# Reading an antibody interface on an 8-oxo-dGTP diphosphatase

The target is an 8-oxo-dGTP diphosphatase from Alphaproteobacteria, and the sequence below may be only one domain of it. Enzymes of this kind clear oxidized guanine nucleotides from the cell before they can be built into DNA.

Target sequence: MVQKQIAAGIILHAGKILIGQRKKGKDLEFLWELPGGKLEQGETLQDCLKRELMEEMGLEVKVGSLFMQKAYDYDFGSFVINAFFAETKSFDIPKICEHEQVLWVYPKELLKYEFSPADVPIIKAYINSLEA

The binder is an antibody Fv, made of a VH and a VL chain. Residues are numbered sequentially along each chain as shown, not by an antibody numbering scheme.

Starting sequence: VH: DVQLQESGPSLVKPSQTLSLTCSVTGDSVRKGIWSWIRKFPGNRLEYMGYVASDGTTEYNPSLKSRISITRDTSKNQYYLDLNSVTTEDTATYYCANYGLRYWGQGTLVTVSA VL: DIVLTQSPATLSVTPGNSVSLSCRASQSVYTGLHWYQQKSHESPRLLIKAADLRMSGIPSRFSGSGSGTDFTLSINSVETEDFGMYFCQQSWDNPYTFGGGTKLEIK

The predicted pose of the binder on its target:
Amino acid sequence: MVQKQIAAGIILHAGKILIGQRKKGKDLEFLWELPGGKLEQGETLQDCLKRELMEEMGLEVKVGSLFMQKAYDYDFGSFVINAFFAETKSFDIPKICEHEQVLWVYPKELLKYEFSPADVPIIKAYINSLEA
Amino acid sequence: DVQLQESGPSLVKPSQTLSLTCSVTGDSVRKGIWSWIRKFPGNRLEYMGYVASDGTTEYNPSLKSRISITRDTSKNQYYLDLNSVTTEDTATYYCANYGLRYWGQGTLVTVSA
Amino acid sequence: DIVLTQSPATLSVTPGNSVSLSCRASQSVYTGLHWYQQKSHESPRLLIKAADLRMSGIPSRFSGSGSGTDFTLSINSVETEDFGMYFCQQSWDNPYTFGGGTKLEIK
Repeated sequence: MVQKQIAAGIILHAGKILIGQRKKGKDLEFLWELPGGKLEQGETLQDCLKRELMEEMGLEVKVGSLFMQKAYDYDFGSFVINAFFAETKSFDIPKICEHEQVLWVYPKELLKYEFSPADVPIIKAYINSLEA
Repeated sequence: DVQLQESGPSLVKPSQTLSLTCSVTGDSVRKGIWSWIRKFPGNRLEYMGYVASDGTTEYNPSLKSRISITRDTSKNQYYLDLNSVTTEDTATYYCANYGLRYWGQGTLVTVSA
Repeated sequence: DIVLTQSPATLSVTPGNSVSLSCRASQSVYTGLHWYQQKSHESPRLLIKAADLRMSGIPSRFSGSGSGTDFTLSINSVETEDFGMYFCQQSWDNPYTFGGGTKLEIK
């Protein structure tokens, strides 16, 4: 079975995390997600995250450690979300190409947003890690 | 404005399958996540599960062996099938969106011999 | 399953007075706790999302507070239209669960 690899970012600045709202017309439109994208041939997952954030938002990040890996298996295919910590130098988002909008939110505000089901376990794990 | 409407039988015999339809207007079943909830006599509410546009379903573990939630995007409808019902499945059944902001009017289903 | 315990089961109040309804979770749900109103023969109406976010169209006399395991719905200056059932619901863990409800009735 071929598993698609997705790189996603827990993107942090000044205590806030960046989340993106899915565009109108896409599957799960208007639900929230961690920014990222699909791995392409010839790159690492960290390179994938850097590339996707630059393409989607013009955002330069320093990619940190892998936070969580979550596999999903369906009859039509399977994929793995690889969530990395990442940091930016500022709150500036030069462009928004793939999302309806993006927001910097404090972790305590995350549960006010409805996330795509695939992102929920990662969001929950992140919130839980801060309350230890 | 999003509106949901349940339809189906009001009486089902024990051991049969309870089948309900939710018709959605003002939004697309293809793109969202759609839920079923029921309210038993005595004001106890139970979340039954959802179906999402990516094929994902999540069911209440207490119902997992008996429940199926499916959709028909061409009709903009989604469905509840609950197998092997007993009188304990007598309840008012609601369809609702994922965030439980928009609810149908509810339909009372009685399970009786 | 996360059990939500609502108290009191019934609350009798004279219109104009203020009340507080309690919801306690068997384990932390962080801020993933929501409040609904249901009047006789009506569908539930979402009042408060994520502990303290009042939904659009809900009167400002309704407010929510709490996090973790202890949550409160407050109604300042209860009006006759407020009588009915109130339910809390958690969305932190599967299955999502509801509290047993508090009936708000005229004294």

The site has two halves. VH faces a loop running from Gly25 to Glu29, the neighboring strand residues Phe30 and Leu31, and the stretch from Tyr72 to Phe76. VL faces helices that offer Lys108, Leu111, Lys112, Lys124, Ile127 and Asn128. Glu114, Phe115 and Pro117 lie between the two. The site therefore mixes acidic, basic and greasy patches.

In the starting model, VH Lys31 pairs with the target's Glu29, while VH Ile33 sits on Leu28, Leu31 and Pro117. On the other side, VL Trp92 covers Leu111, Lys124 and Ile127, and VL Asp52 and Asp93 pair with Lys112 and Lys124.

All structures and binding changes here come from a structure prediction model and its scoring of the interface; nothing was measured in the lab, and whether any of these designs really binds is unknown. Each candidate is compared with the parent sequence, meaning the best design so far.

## VH Arg30 to Glu, Lys31 to Thr, Thr56 to Leu

These VH substitutions fall in CDR-H1 and CDR-H2. In the parent sequence, Arg30 only grazes the target's Asp27. Lys31 does more: it forms a salt bridge with Glu29, packs against it, and shares a backbone hydrogen bond with Leu28. Thr56 hydrogen-bonds to Tyr74 and packs on it.

The candidate is predicted to diminish binding by a large margin, so the parent sequence stays. The model finds no reliable placement for it, leaving no new contacts to read. A likely contributor is Glu30, which brings negative charge toward a loop that already holds Asp27 and Glu29.

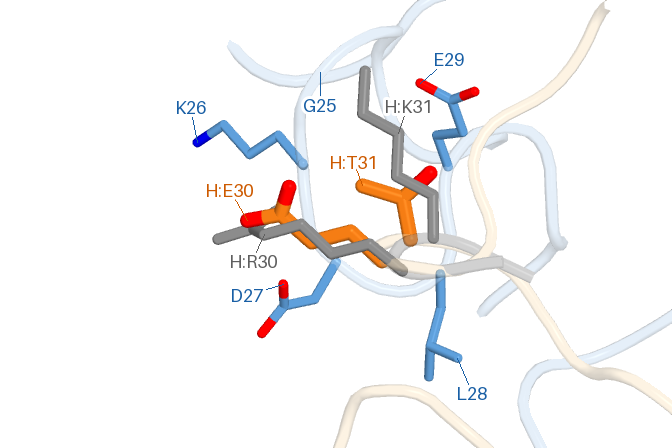
VH Arg30 to Glu and Lys31 to Thr beside target residues Gly25 to Glu29, with the old side chains gray, the new ones orange and the target blue. Throughout, dashed lines are the polar contacts of just the one model drawn; the text follows the consensus of the predictions, so the two can differ.

## VH Ser53 to Ile, VL Ala50 to Ser, VL Asp93 to Asn

VH Ser53, in CDR-H2, hydrogen-bonds to the backbone of the target's Leu28. VL Ala50 packs on Lys112, and VL Asp93 forms a salt bridge with Lys124.

Computed binding goes down sharply, and the parent sequence is kept. The complex is not modelled with enough confidence to describe its contacts. Ile53 cannot make a side-chain hydrogen bond as Ser53 does, which may be part of the problem, but the three substitutions cannot be separated.

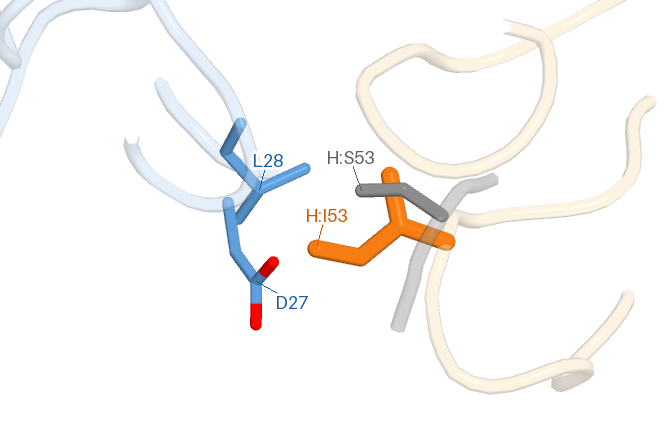
VH Ser53 to Ile beside target residues Asp27 and Leu28.

## VH Ile33 to Met, Thr56 to Ala, Tyr98 to Arg

VH Ile33 fills a greasy patch made by the target's Leu28, Leu31 and Pro117. Thr56 bonds to and packs on Tyr74. Tyr98, in CDR-H3, makes only light contact with Glu114, Phe115 and Val120.

This candidate is far inferior by the score, and the parent sequence remains. Again the predicted complex is too uncertain to interpret. The earlier contacts do not single out a cause: Met33 is still apolar, and Arg98 would bring a charge opposite to that of Glu114.

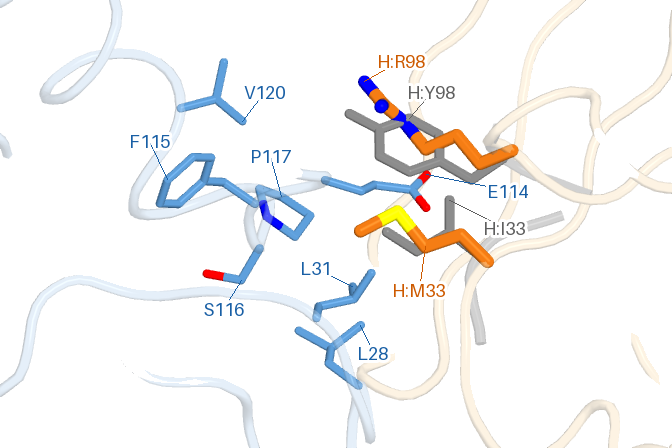
VH Ile33 to Met and Tyr98 to Arg near target residues Leu28, Leu31, Glu114 to Pro117 and Val120.

## VH Asp54 to Tyr, VL Tyr30 to Phe, VL Asp52 to Asn

VH Asp54 lies in CDR-H2 with slight contact to the target's Leu28 and Phe76. VL Tyr30 packs on Ile127, Asn128 and Glu131 and hydrogen-bonds to Asn128. VL Asp52 holds a salt bridge with Lys112.

Predicted binding is much weaker, so nothing is carried forward. The model settles on no trustworthy arrangement. Asn52 is neutral and cannot replace the charge pairing with Lys112, a plausible part of the loss.

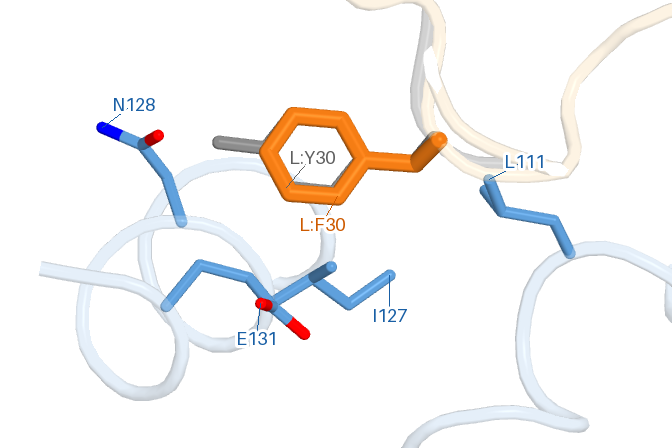
VL Tyr30 to Phe beside target residues Leu111, Ile127, Asn128 and Glu131.

## VL Tyr30 to Phe, Thr31 to Asp, Gly32 to Asp

All three substitutions sit in CDR-L1. Tyr30 has the packing and the Asn128 hydrogen bond just described. Thr31 lightly touches the target's Lys108 and Leu111, and Gly32 lightly touches Leu111.

By the score, the candidate is inferior by a wide margin, and the parent sequence holds. No dependable contacts emerge. Phe30 keeps an aromatic ring but lacks the hydroxyl needed for the bond to Asn128, which may matter here; the effect of the two new acids cannot be isolated.

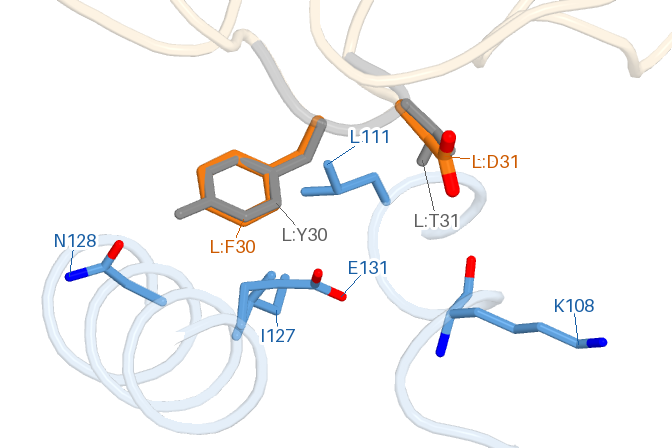
VL Tyr30 to Phe and Thr31 to Asp, laid onto the earlier design's pose, near target residues Lys108, Leu111, Ile127, Asn128 and Glu131.

## VH Ala52 to Met, Tyr98 to Leu

VH Ala52, in CDR-H2, just reaches the target's Leu28. Tyr98 skims Glu114, Phe115 and Val120.

The pair is predicted to diminish binding strongly, and the parent sequence stays in place. The new interface cannot be read with confidence. Leu98 gives up an aromatic ring, a possible factor, though the light contacts of the old residues do not explain so large a drop.

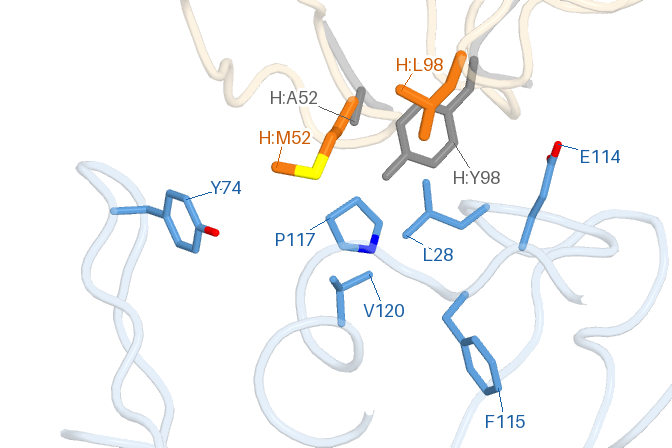
VH Ala52 to Met and Tyr98 to Leu, laid onto the earlier design's pose, near target residues Leu28, Tyr74, Glu114, Phe115, Pro117 and Val120.

## VH Lys31 to Asn, Gly32 to Arg

These neighbors are in CDR-H1. Lys31 supplies the salt bridge to the target's Glu29 and a shared backbone bond with Leu28. Gly32 has no steady contact.

Predicted binding is stronger, and the candidate becomes the new parent sequence. Asn31 now hydrogen-bonds to the backbone of Gly25, packs on Lys26 and Glu29, and shares backbone bonds with Leu28 and Glu29. Arg32 packs on Glu29 and Phe30 and forms a salt bridge with Glu29. Elsewhere, VH Tyr98 gains packing on Leu31 and VL Leu53 on Lys112, while VH Thr56 loses its bond to Tyr74. The likely advantage is that Arg32 keeps a positive charge against Glu29 while Asn31 adds polar contact.

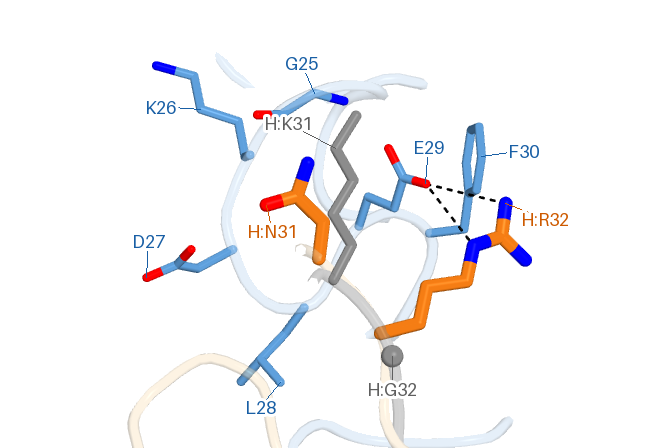
VH Lys31 to Asn and Gly32 to Arg beside target residues Gly25 to Phe30.

## VH Asn31 to Arg, Arg32 to Gly, Asp54 to Ser

This candidate changes both new CDR-H1 residues: Asn31, with its web of bonds along the target's loop, and Arg32, with its salt bridge to Glu29. Asp54 only brushes Asp27 and Leu28.

Computed binding falls heavily, so the parent sequence is retained. No firm set of contacts replaces the old one. Arg31 next to Gly32 resembles the starting Lys31 and Gly32 in charge, so charge alone does not explain the size of the loss.

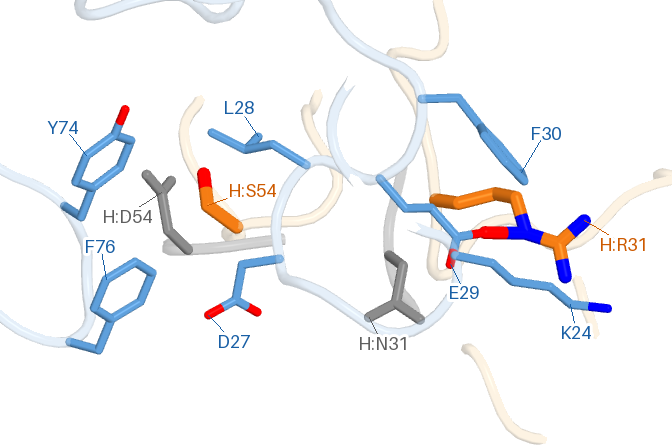
VH Asn31 to Arg and Asp54 to Ser near target residues Lys24, Asp27 to Phe30, Tyr74 and Phe76.

## VH Ser53 to Arg, VL Trp92 to Asn, VL Asp93 to Asn

VH Ser53 bonds to the backbone of the target's Leu28. VL Trp92, in CDR-L3, packs on Leu111, Lys124 and Ile127, and its backbone hydrogen-bonds to Lys124. In this parent sequence, VL Asp93 has only slight contact with Lys124.

The candidate is vastly inferior by the score and is set aside. The model offers no clear view of its interface. Asn92 is smaller and has no aromatic ring to cover the helix residues, a reasonable partial explanation.

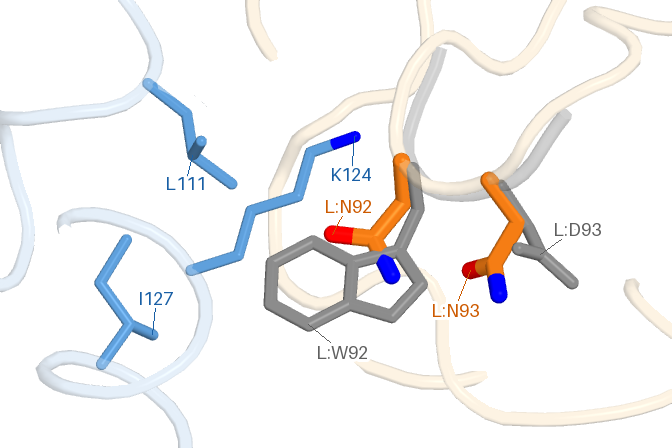
VL Trp92 to Asn and Asp93 to Asn, laid onto the earlier design's pose, beside target residues Leu111, Lys124 and Ile127.

## VH Tyr50 to Thr, VH Ser53 to Met, VL Gly32 to Glu

VH Tyr50 packs on the target's Pro117, VH Ser53 keeps its bond to the backbone of Leu28, and VL Gly32 lightly meets Leu111.

Binding is predicted to be far weaker, and the parent sequence continues. The modelled complex is too unsettled for contacts to be assigned. Thr50 is much smaller than Tyr50 and probably covers Pro117 less well, although either of the other changes could also contribute.

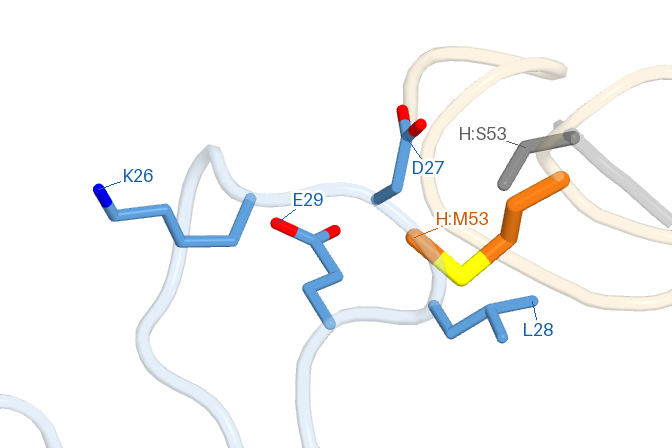
VH Ser53 to Met, laid onto the earlier design's pose, beside target residues Lys26 to Glu29.

## VH Arg32 to Gly, VH Gly99 to Phe, VL Tyr30 to Val

VH Arg32 pairs with the target's Glu29 and packs on Glu29 and Phe30. VH Gly99, in CDR-H3, is barely in reach of Glu114. VL Tyr30 packs on Ile127, Asn128 and Glu131 and bonds to Asn128.

The score puts this candidate far below the parent sequence, which stays. Its binding arrangement cannot be resolved. Val30 lacks both the ring and the hydroxyl of Tyr30, so losing those contacts may contribute.

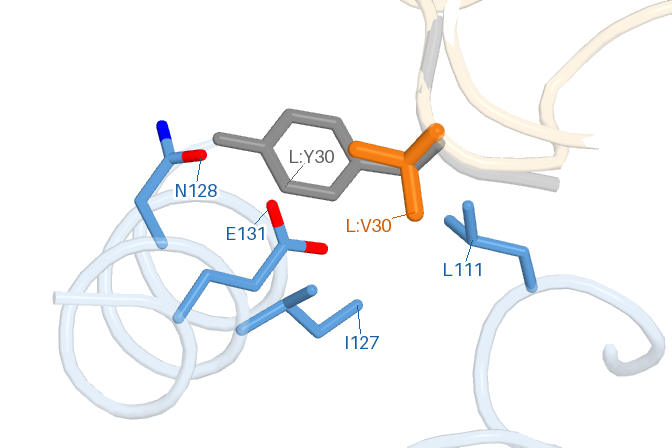
VL Tyr30 to Val beside target residues Leu111, Ile127, Asn128 and Glu131.

## VH Asn31 to His, VH Asp54 to Leu, VL Val29 to Ile

VH Asn31 bonds to the backbone of the target's Gly25, packs on Lys26 and Glu29, and shares backbone bonds with Leu28 and Glu29. VH Asp54 and VL Val29 have only marginal contacts, the latter with Leu111.

Computed binding goes down, though less drastically than in the candidates that lose a readable pose, and the parent sequence is kept. His31 preserves the old contacts and adds packing on Gly25 and a hydrogen bond to Asp27. Leu54 packs on Phe76, while Ile29 changes little. VH Ser53 gains packing on Asp27, and VL Asp93 regains its salt bridge with Lys124, but the backbone bond from VL Ser91 to Lys124 disappears. The contacts mostly improve, so they do not explain the weaker prediction.

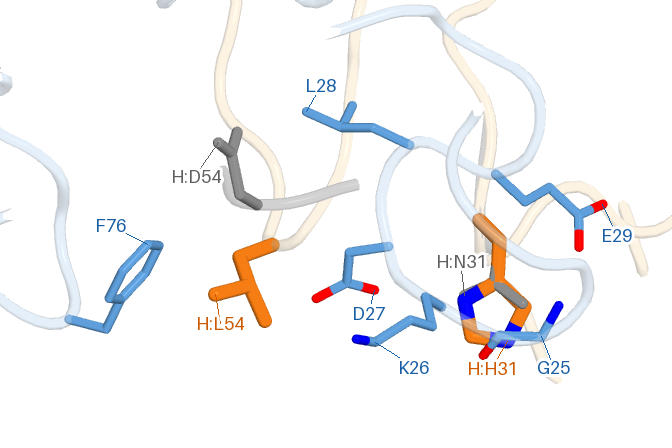
VH Asn31 to His and Asp54 to Leu near target residues Gly25 to Glu29 and Phe76.

## VH Arg32 to Pro, VH Tyr98 to Phe, VL Ser91 to Asp

VH Arg32 pairs with the target's Glu29, VH Tyr98 packs on Leu31, and the backbone of VL Ser91 hydrogen-bonds to Lys124.

Predicted binding is essentially unchanged, so the parent sequence stays. Pro32 packs on Leu28 and Leu31 instead of pairing with Glu29. Phe98 has only faint contact with Glu114, and Asp91 retains the backbone bond. VH Thr56 gains packing on Pro117, but VH Asn31 loses its bond to Gly25, its packing on Lys26 and its backbone bond with Leu28. Apolar packing by Pro32 may offset part of what is lost.

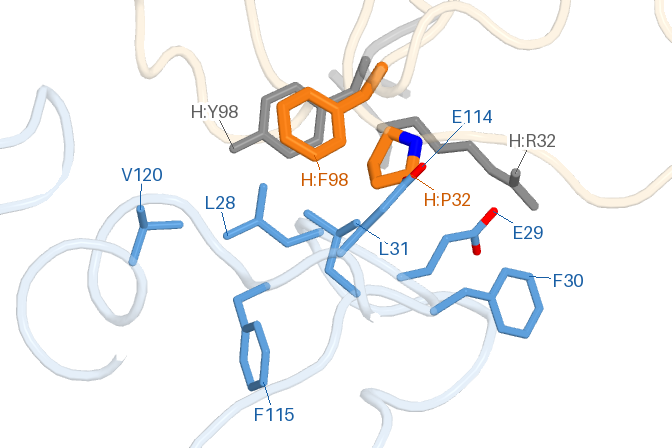
VH Arg32 to Pro and Tyr98 to Phe near target residues Leu28 to Leu31, Glu114, Phe115 and Val120.

## VH Ile33 to Arg, VL Lys49 to Glu

VH Ile33 packs on the target's Leu28, Leu31 and Pro117. VL Lys49, a framework residue, forms a salt bridge with Glu114.

The candidate is predicted to diminish binding greatly, and the parent sequence remains. There is no credible new interface to inspect. Both substitutions put charge in an unfavorable setting, Arg33 against a greasy patch and Glu49 against another acid, which probably hurts.

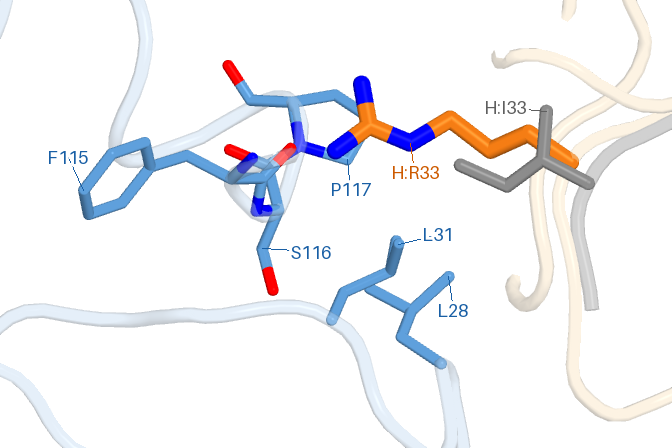
VH Ile33 to Arg, laid onto the earlier design's pose, near target residues Leu28, Leu31 and Phe115 to Pro117.

## VH Ala52 to Gln, Asp54 to Gly, Glu58 to Leu

All three positions belong to CDR-H2. Ala52 slightly touches the target's Leu28, Asp54 slightly touches Asp27 and Leu28, and Glu58 has no steady contact.

The trio is predicted to boost binding and becomes the parent sequence. Gln52 packs on Leu28 and Tyr74 and hydrogen-bonds to Tyr72. Gly54 shares a backbone hydrogen bond with Asp75, while Leu58 still has no steady contact. VH Ser53 trades its bond to the backbone of Leu28 for packing on Asp27 and Leu28, and VL Asp93 regains its salt bridge with Lys124. In exchange, VL Tyr30 loses packing on Asn128, and VL Ser91 loses its backbone bond to Lys124. Gln52's longer, polar side chain plausibly helps by making contacts Ala52 cannot, but the trio was not split up.

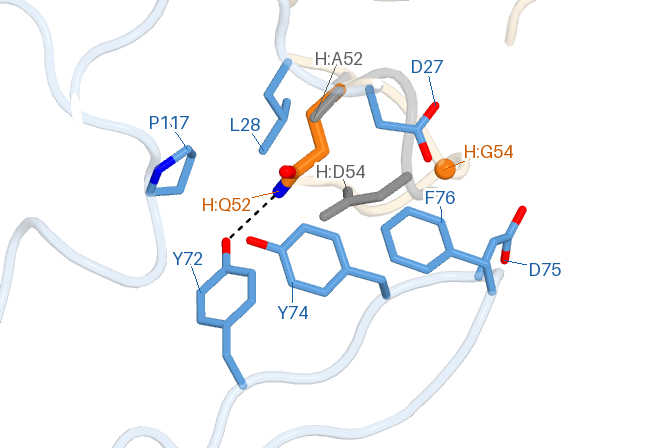
VH Ala52 to Gln and Asp54 to Gly near target residues Asp27, Leu28, Tyr72, Tyr74 to Phe76 and Pro117.

## VH Asn31 to Val, VL Asp93 to Val

VH Asn31 bonds to the backbone of the target's Gly25, packs on Lys26, Asp27 and Glu29, and shares backbone bonds with Leu28 and Glu29. VL Asp93 forms a salt bridge with Lys124.

Predicted binding is far weaker, and the parent sequence is retained. This time the contacts are readable. Val31 keeps the packing and the shared backbone bonds but loses the bond to Gly25, and Val93 only grazes Lys124. VH Arg30 gains a salt bridge with Asp27, Arg32 a hydrogen bond to the backbone of Glu29, and Gln52 packing on Pro117. Those gains evidently do not compensate in the score; the likely cost is apolar Val replacing one polar and one charged partner.

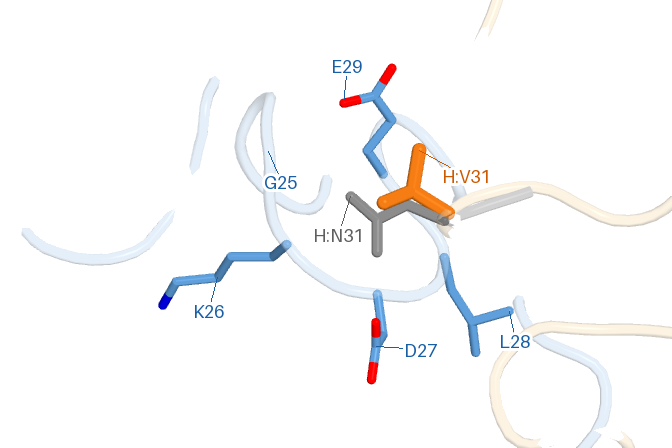
VH Asn31 to Val beside target residues Gly25 to Glu29.

## VH Gly54 to Leu, VL Asp52 to Leu

VH Gly54 shares a backbone hydrogen bond with the target's Asp75, and VL Asp52 forms a salt bridge with Lys112.

The candidate is much inferior by the score, so the parent sequence stands. The model cannot place it securely. Leu52 has no charge to pair with Lys112, which probably contributes, while the share due to Leu54 remains unknown.

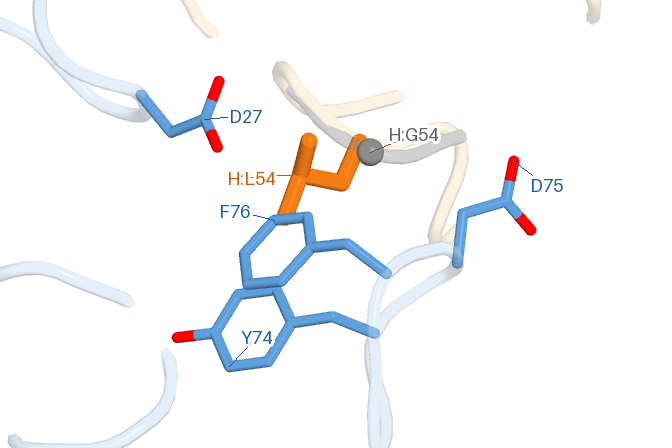
VH Gly54 to Leu, laid onto the earlier design's pose, near target residues Asp27 and Tyr74 to Phe76.

## The best design overall

The best design is the parent sequence that emerged from the CDR-H2 trio. It differs from the start by five VH substitutions: Lys31 to Asn, Gly32 to Arg, Ala52 to Gln, Asp54 to Gly and Glu58 to Leu. Its predicted binding is far stronger than the start's, although confidence in the modelled interface is only moderate.

Final sequence: VH: DVQLQESGPSLVKPSQTLSLTCSVTGDSVRNRIWSWIRKFPGNRLEYMGYVQSGGTTLYNPSLKSRISITRDTSKNQYYLDLNSVTTEDTATYYCANYGLRYWGQGTLVTVSA VL: DIVLTQSPATLSVTPGNSVSLSCRASQSVYTGLHWYQQKSHESPRLLIKAADLRMSGIPSRFSGSGSGTDFTLSINSVETEDFGMYFCQQSWDNPYTFGGGTKLEIK

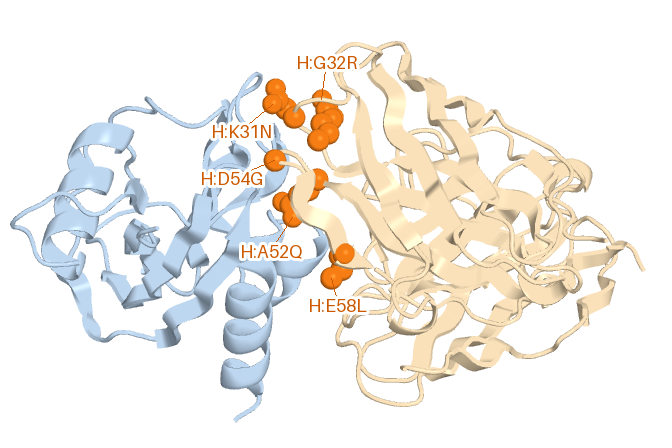
The whole final complex, with the target pale blue, the binder pale orange, and the side chains that differ from the start shown as orange spheres.

## What this target wants from a binder

Against the Gly25 to Phe30 loop, the predictions favor a polar VH residue 31 beside a positively charged residue 32. Asn31 and Arg32 came in together, so their shares are unknown. Pro32 scores about the same in its combination, so the Glu29 salt bridge looks useful rather than essential.

VH position 33 favors Ile on the Leu28, Leu31 and Pro117 patch; both Met and Arg appear in much weaker candidates. Position 52 suits Gln, which reaches Tyr72 and Tyr74, whereas Met fares badly in its combination. Position 53 seems to want a small polar Ser, since candidates with Ile, Arg or Met all fall far behind. Gly54 is best kept, with its backbone bond to Asp75. At position 98, an aromatic residue looks safest: Phe is tolerated, but candidates with Arg or Leu are much weaker.

On VL, the predictions favor Tyr30 for its ring and its bond to Asn128, and Trp92 for broad cover over Leu111, Lys124 and Ile127. Acidic residues at 52 and 93 suit Lys112 and Lys124, and a basic residue at 49 suits Glu114. Every candidate that neutralizes either acid, or reverses the charge at 49, is predicted to bind far less well.

What to avoid, then, is added negative charge near Asp27 and Glu29, charge within the greasy patch, and loss of VL's acids facing the lysines. Most substitutions were tried in groups, so these are leads for single-change tests, not settled rules.